# Minibinder design against a peptidase inhibitor family I36 protein

The target was a peptidase inhibitor family I36 protein from Pseudonocardiaceae, or possibly one domain of it.

Target sequence: MAATATAVAAVALAWAPANAASAGGTTCLLLAGGGARCTADNAEAERIAAANTHVVTVWENPGYTGVGIQYFKPGGGCTAESDFSPADYGFDIPLLNGARWVSSVRKVDTGHCNWVLVGPSGGRSTEVEGDWPRLSELGDGWDNRAVRILVD

Starting binder sequence: SSAAEQRERLRRLIVSLFDQGMTLDEVLVEAIRRRKEQTQGTEAEDLAFRQQLLALALQAQQEREEAQQ

Every effect came from comparing how a model scored predicted interfaces, so structures and outcomes alike were computed rather than measured.

## Helix 1 and the contacts near target V67 and C38

The first variant, Q6R, scored level with the parent sequence (the best design so far, here the starting binder) and was not kept. Position 6, in binder helix 1, made no lasting contact with the target as either glutamine or arginine, so the added positive charge apparently had nothing to pair with.

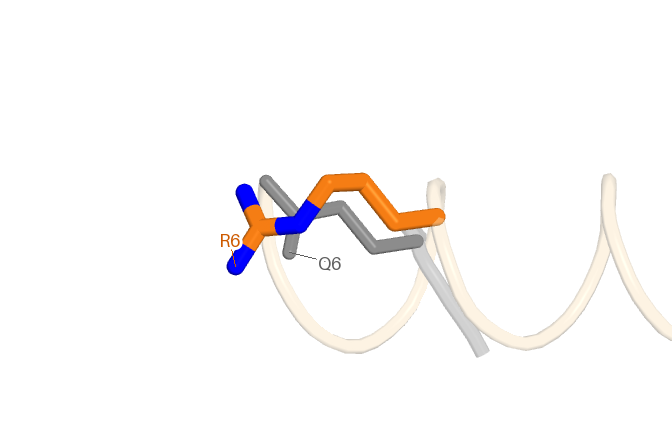
Q6R on the binder, with the old side chain in gray and the new one in orange; target residues, blue in these close-ups, are too distant to be drawn. The close-ups each come from a single predicted structure, whose polar contacts are dashed; the description keeps to bonds found in a majority of the models.

Combining A48P, R50Q and Q51N in helix 3 gave a variant that scored far below the parent sequence. The model could no longer place the binder reliably. In the parent, binder R50 formed a salt bridge with target E60 and lay against V67. Binder Q51 rested on target G25 and V67 and hydrogen-bonded to T26 and the backbone of G68. Glutamine lacks arginine's charge, asparagine has less reach than glutamine, and proline tends to break a helix even at a site like A48, which had no stable target contact. Any of these could have contributed.

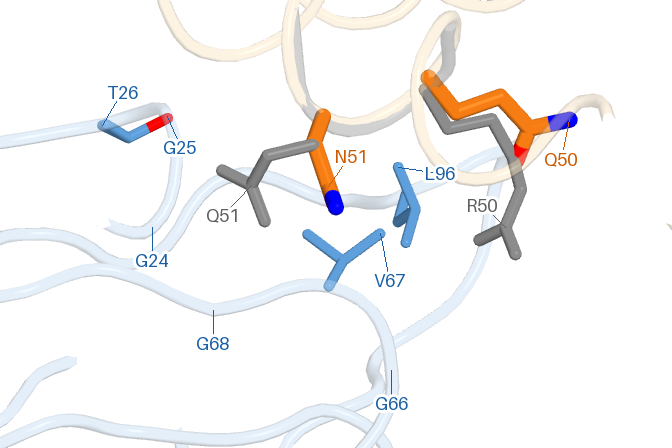
Q51N and R50Q overlaid on the parent's pose, with target G24, G25, T26, G66, V67, G68 and L96.

The variant with R7A, A48E and L58I also scored far below the parent sequence. Binder R7 had touched target A40 and hydrogen-bonded to its backbone, and alanine did neither. Position 48 stayed out of contact. Binder I58 still met target C38, as leucine had, but binder Q59 lost its packing against T39. The T39–A40 stretch was thus less well held, a plausible cause that could not be assigned to one mutation.

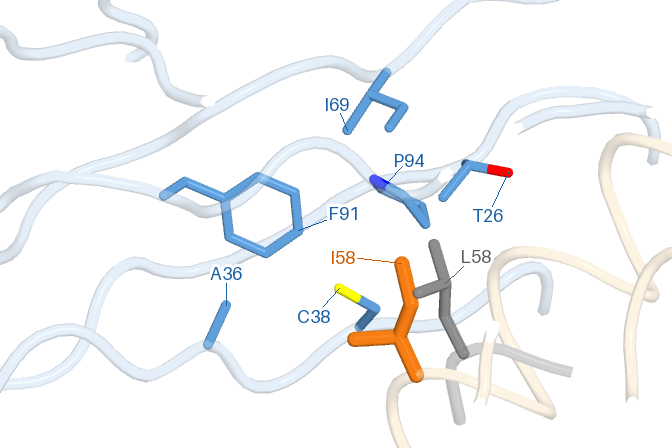
L58I with target T26, A36, C38, I69, F91 and P94.

I32T with L47M scored far below the parent sequence, and the binder shifted on the target. In helix 2, I32 had packed against target N97, which the smaller, more polar threonine only grazed. In helix 3, M47 kept leucine's contacts with target G66 and V67. The thinner contact at N97 was the more visible change, although the flexible methionine may also have helped move the binder.

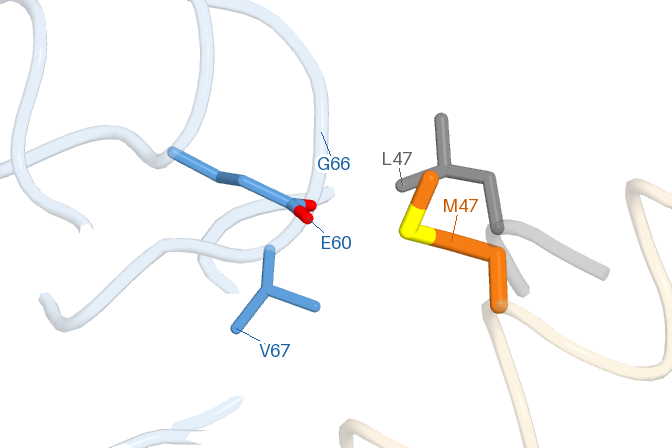
L47M with target E60, G66 and V67.

## The target's L95–N97 loop and the surface around A40

Together, D25V, Q59H and E66Q scored far below the parent sequence. No dependable binding arrangement emerged. Binder D25, in helix 2, had lain against target L95 and hydrogen-bonded to its backbone, a bond that a valine side chain cannot make. Binder Q59 had packed on target T39 and bonded to the backbone of A40, and a rigid histidine ring would present its polar atoms differently. Binder E66 had only brushed target R37, which made the other two mutations the likelier causes.

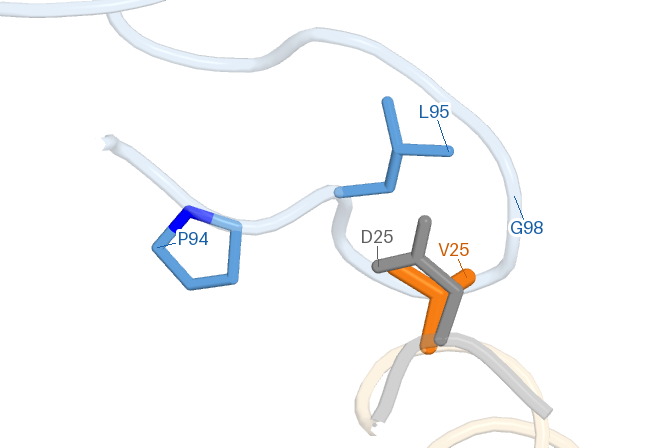
D25V overlaid on the parent's pose, with target P94, L95 and G98.

A variant carrying R7Y, L56N and L58Y fell far below the parent sequence in score. Its position on the target was uncertain. In the parent, binder R7 and L56 both met target A40, while L58 covered C38. The mutations removed arginine's hydrogen-bonding group, made position 56 polar and put a large ring at position 58. Poorer packing or crowding along this stretch could explain the result.

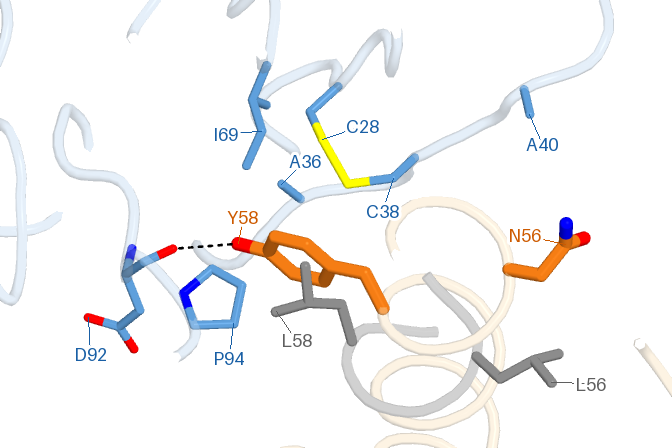
L58Y and L56N with target C28, A36, C38, A40, I69, D92 and P94.

D25N on its own scored far below the parent sequence. Asparagine is almost the same size as aspartate, yet the prediction lost its well-defined pose. The mutation removed a negative charge and replaced a hydrogen-bond acceptor with a donor beside the backbone of target L95. Since valine had also appeared here in a low-scoring variant, the carboxylate itself probably mattered, either to the target loop or to the binder's own structure.

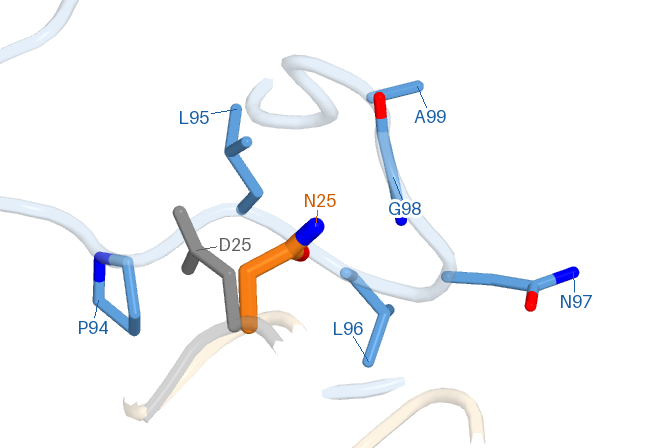
D25N overlaid on the parent's pose, with target P94, L95, L96, N97, G98 and A99.

The pair L54H and Q59E scored far below the parent sequence. Again the model found no convincing placement. Binder L54 had made a hydrophobic contact with target I69, for which polar histidine is a poor substitute. Glutamate at 59 kept glutamine's shape but replaced its amide with a negative charge, removing a hydrogen-bond donor next to target T39 and A40. The two effects could not be separated.

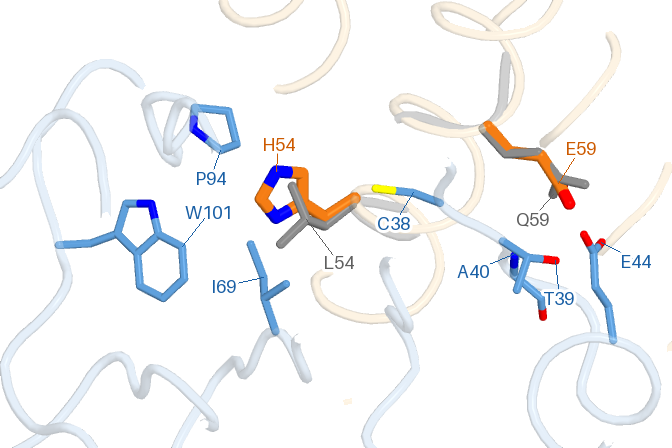
L54H and Q59E overlaid on the parent's pose, with target C38, T39, A40, E44, I69, P94 and W101.

With R7M, V29H and L47Q, the binder scored below the parent sequence, though less severely. Binder H29 formed a hydrogen bond to target N97, where valine had simply packed. However, M7 lost arginine's backbone bond and scarcely reached target A40, and Q47 kept the contact with target G66 but not with V67. The new bond apparently did not make up for these losses, and whether V29H would help alone remained unknown.

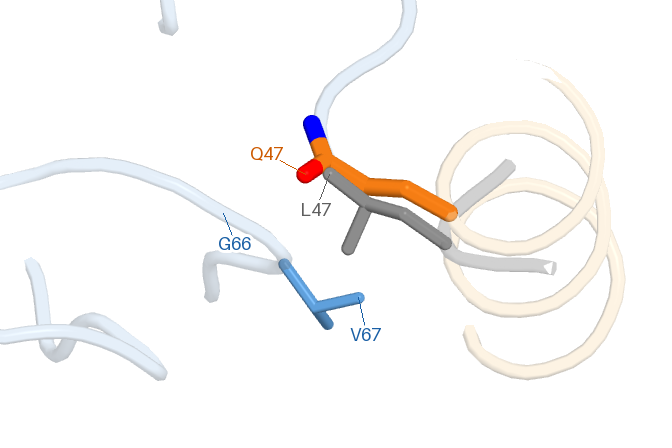
L47Q with target G66 and V67.

## The periphery and the patch near target I69

Q6R, R35Y and A48E together scored above the parent sequence, and all three were carried into a new parent. None of these binder positions held a persistent target contact before or after, so the contacts did not explain the gain. Q6R had made no difference alone, and A48E had appeared in a low-scoring combination. An indirect effect on the binder's helices or surface charge was possible, but no single mutation could be credited.

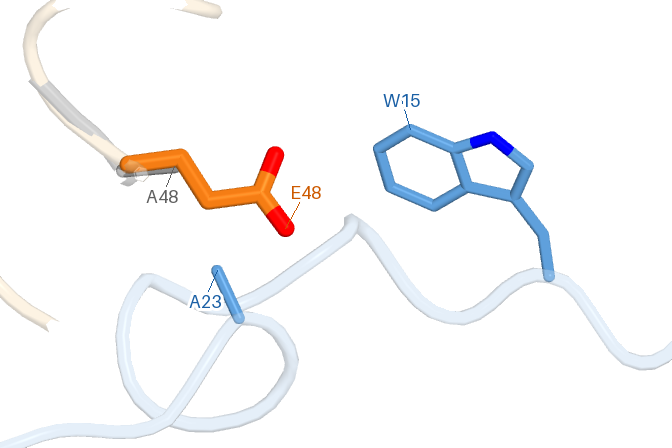
A48E with target W15 and A23.

L54Y with Q62E scored far below the new parent sequence. The complex was no longer predicted with confidence. In this parent, binder L54 packed against both I69 and P94 of the target, and tyrosine may have been too bulky or too polar for the space, which would also fit the histidine result. Binder Q62 had rested on target R37. Glutamate might have been expected to pair with that arginine, but no benefit showed in this combination.

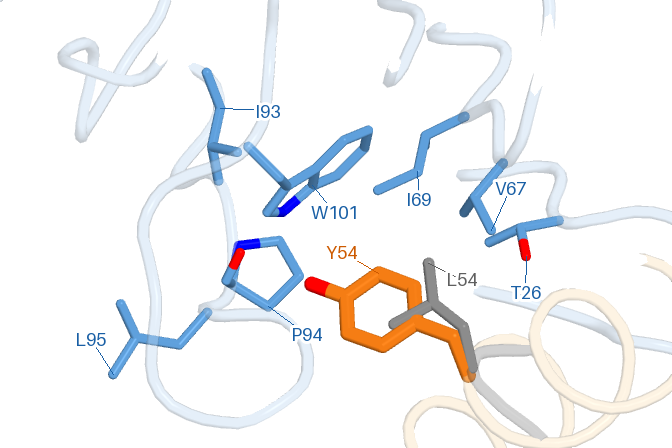
L54Y overlaid on the parent's pose, with target T26, V67, I69, I93, P94, L95 and W101.

The variant combining L47F and R50Q likewise scored far below the parent sequence. It had no trustworthy pose. Both binder positions had leaned on target V67, with L47 also touching G66 and R50 pairing with E60. As in the earlier variant containing R50Q, the charge needed for that salt bridge was gone, and the broad phenylalanine ring may also have fitted the G66–V67 loop poorly.

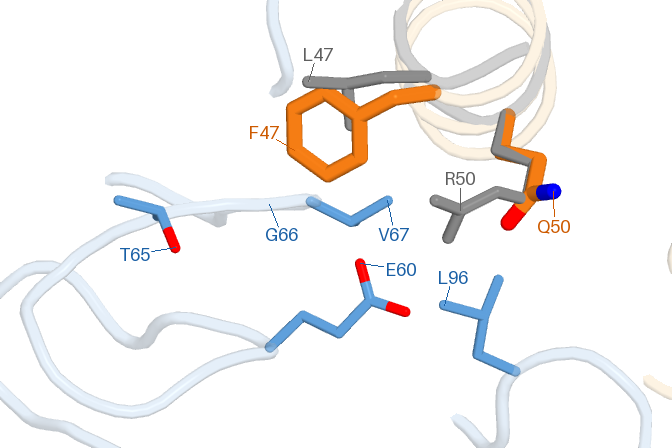
R50Q and L47F overlaid on the parent's pose, with target E60, T65, G66, V67 and L96.

## Helix 3 against the target strands at R37 and T26

Q38E with Q62M scored above the parent sequence, and both mutations were kept. Binder position 38, in helix 2, had no regular target contact in either form. Binder M62 packed against target R37 as glutamine had, and the unchanged binder E66 gained a salt bridge to that arginine. Methionine may have suited the nonpolar stem of R37 and helped position its charged end, although a contribution from Q38E could not be excluded.

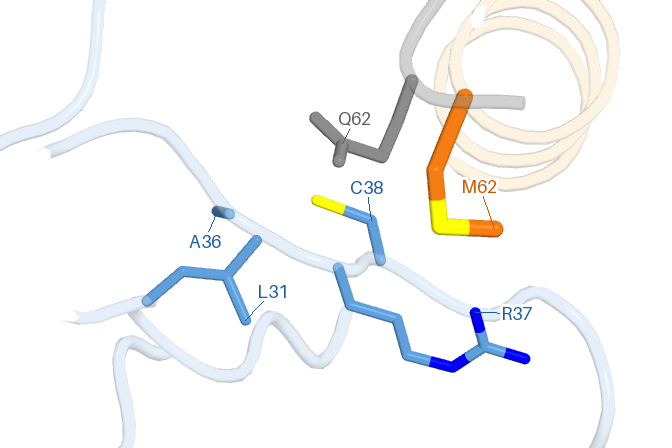
Q62M with target L31, A36, R37 and C38.

Pairing L47F with Q51H gave a variant that scored far below the parent sequence. The model could not settle on a placement. Both mutations put rings where binder L47 and Q51 had fitted against target V67. Histidine would probably struggle to reproduce glutamine's bonds to target T26 and the G68 backbone, but L47F had now appeared in two low-scoring variants and was also suspect.

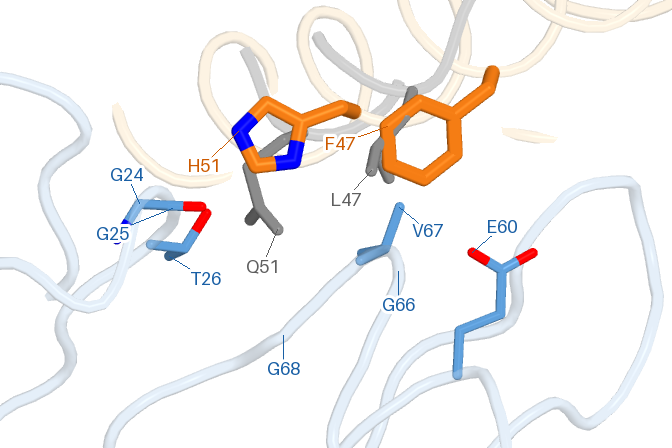
Q51H and L47F with target G24, G25, T26, E60, G66, V67 and G68.

The single mutation M62N scored above the parent sequence and was carried forward. Binder N62 kept the packing against target R37 and added hydrogen bonds to the backbone of A36 and C38. An asparagine amide can both donate and accept, which suits the exposed backbone of a strand. Methionine has no such group, and the original, longer glutamine had not made these bonds. The salt bridge from binder E66 to target R37 disappeared, suggesting that the backbone bonds were worth more.

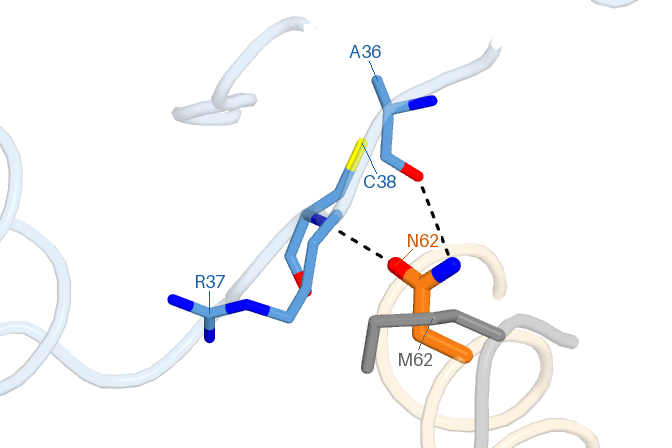
M62N with target A36, R37 and C38.

Q51E, L54M and E66V together scored far below the parent sequence. Binder E51 lost glutamine's hydrogen bonds and only skimmed target S22, G24, T26 and V67. Binder M54 left target I69 for P94 and W101, and binder R50 no longer packed on V67. V66 gave up a marginal contact with target R37. The loosening around V67 and I69 was the likeliest cause, and the lack of an amide donor at position 51 may have contributed.

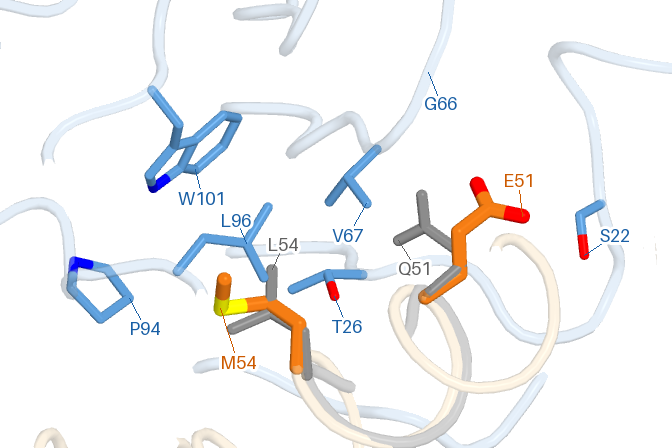
Q51E and L54M with target S22, T26, G66, V67, P94, L96 and W101.

## The best design and what the predictions favored

The best design carried Q6R, R35Y, Q38E, A48E and Q62N. It scored far above the starting binder, and its interface was predicted with confidence.

Final binder sequence: SSAAERRERLRRLIVSLFDQGMTLDEVLVEAIRRYKEETQGTEAEDLEFRQQLLALALQAQNEREEAQQ

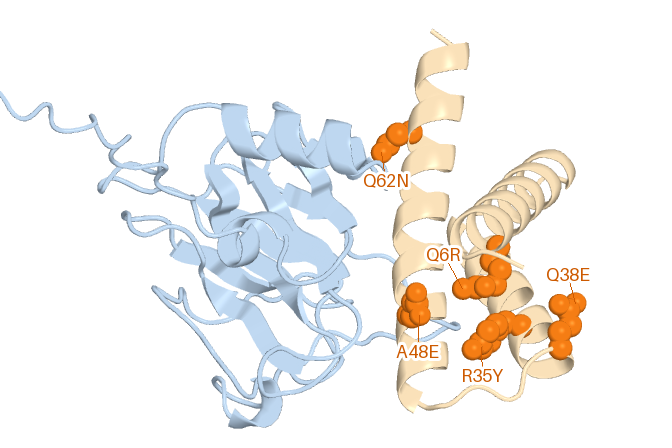
The final complex, with the target in pale blue, the binder in pale orange and the side chains that differ from the start as orange spheres.

The predictions favored a binder whose helix 3 combined compact hydrophobic side chains with well-placed amides. Binder L47 covered target G66 and V67, L54 met I69, A55 sat against T26 and A40, L56 met A40, and L58 covered C38. Among the amides, binder Q51 bonded to target T26 and the G68 backbone, Q59 to T39 and the backbone of A40 and D41, and N62 to the backbone of A36 and C38. Binder R50 supplied a positive charge for target E60.

Outside that helix, binder R7 bonded to the backbone of target A40, while V29 and I32 packed on N97. Binder D25 still lay against target L95, though its hydrogen bond was absent from the final model.

Single mutations gave the firmest evidence, favoring aspartate at 25 and asparagine at 62. The combined variants argued more tentatively against aromatic rings at 47, 54 and 58, proline within helix 3, a smaller polar residue at 32, and replacing R7, R50, Q51 or Q59.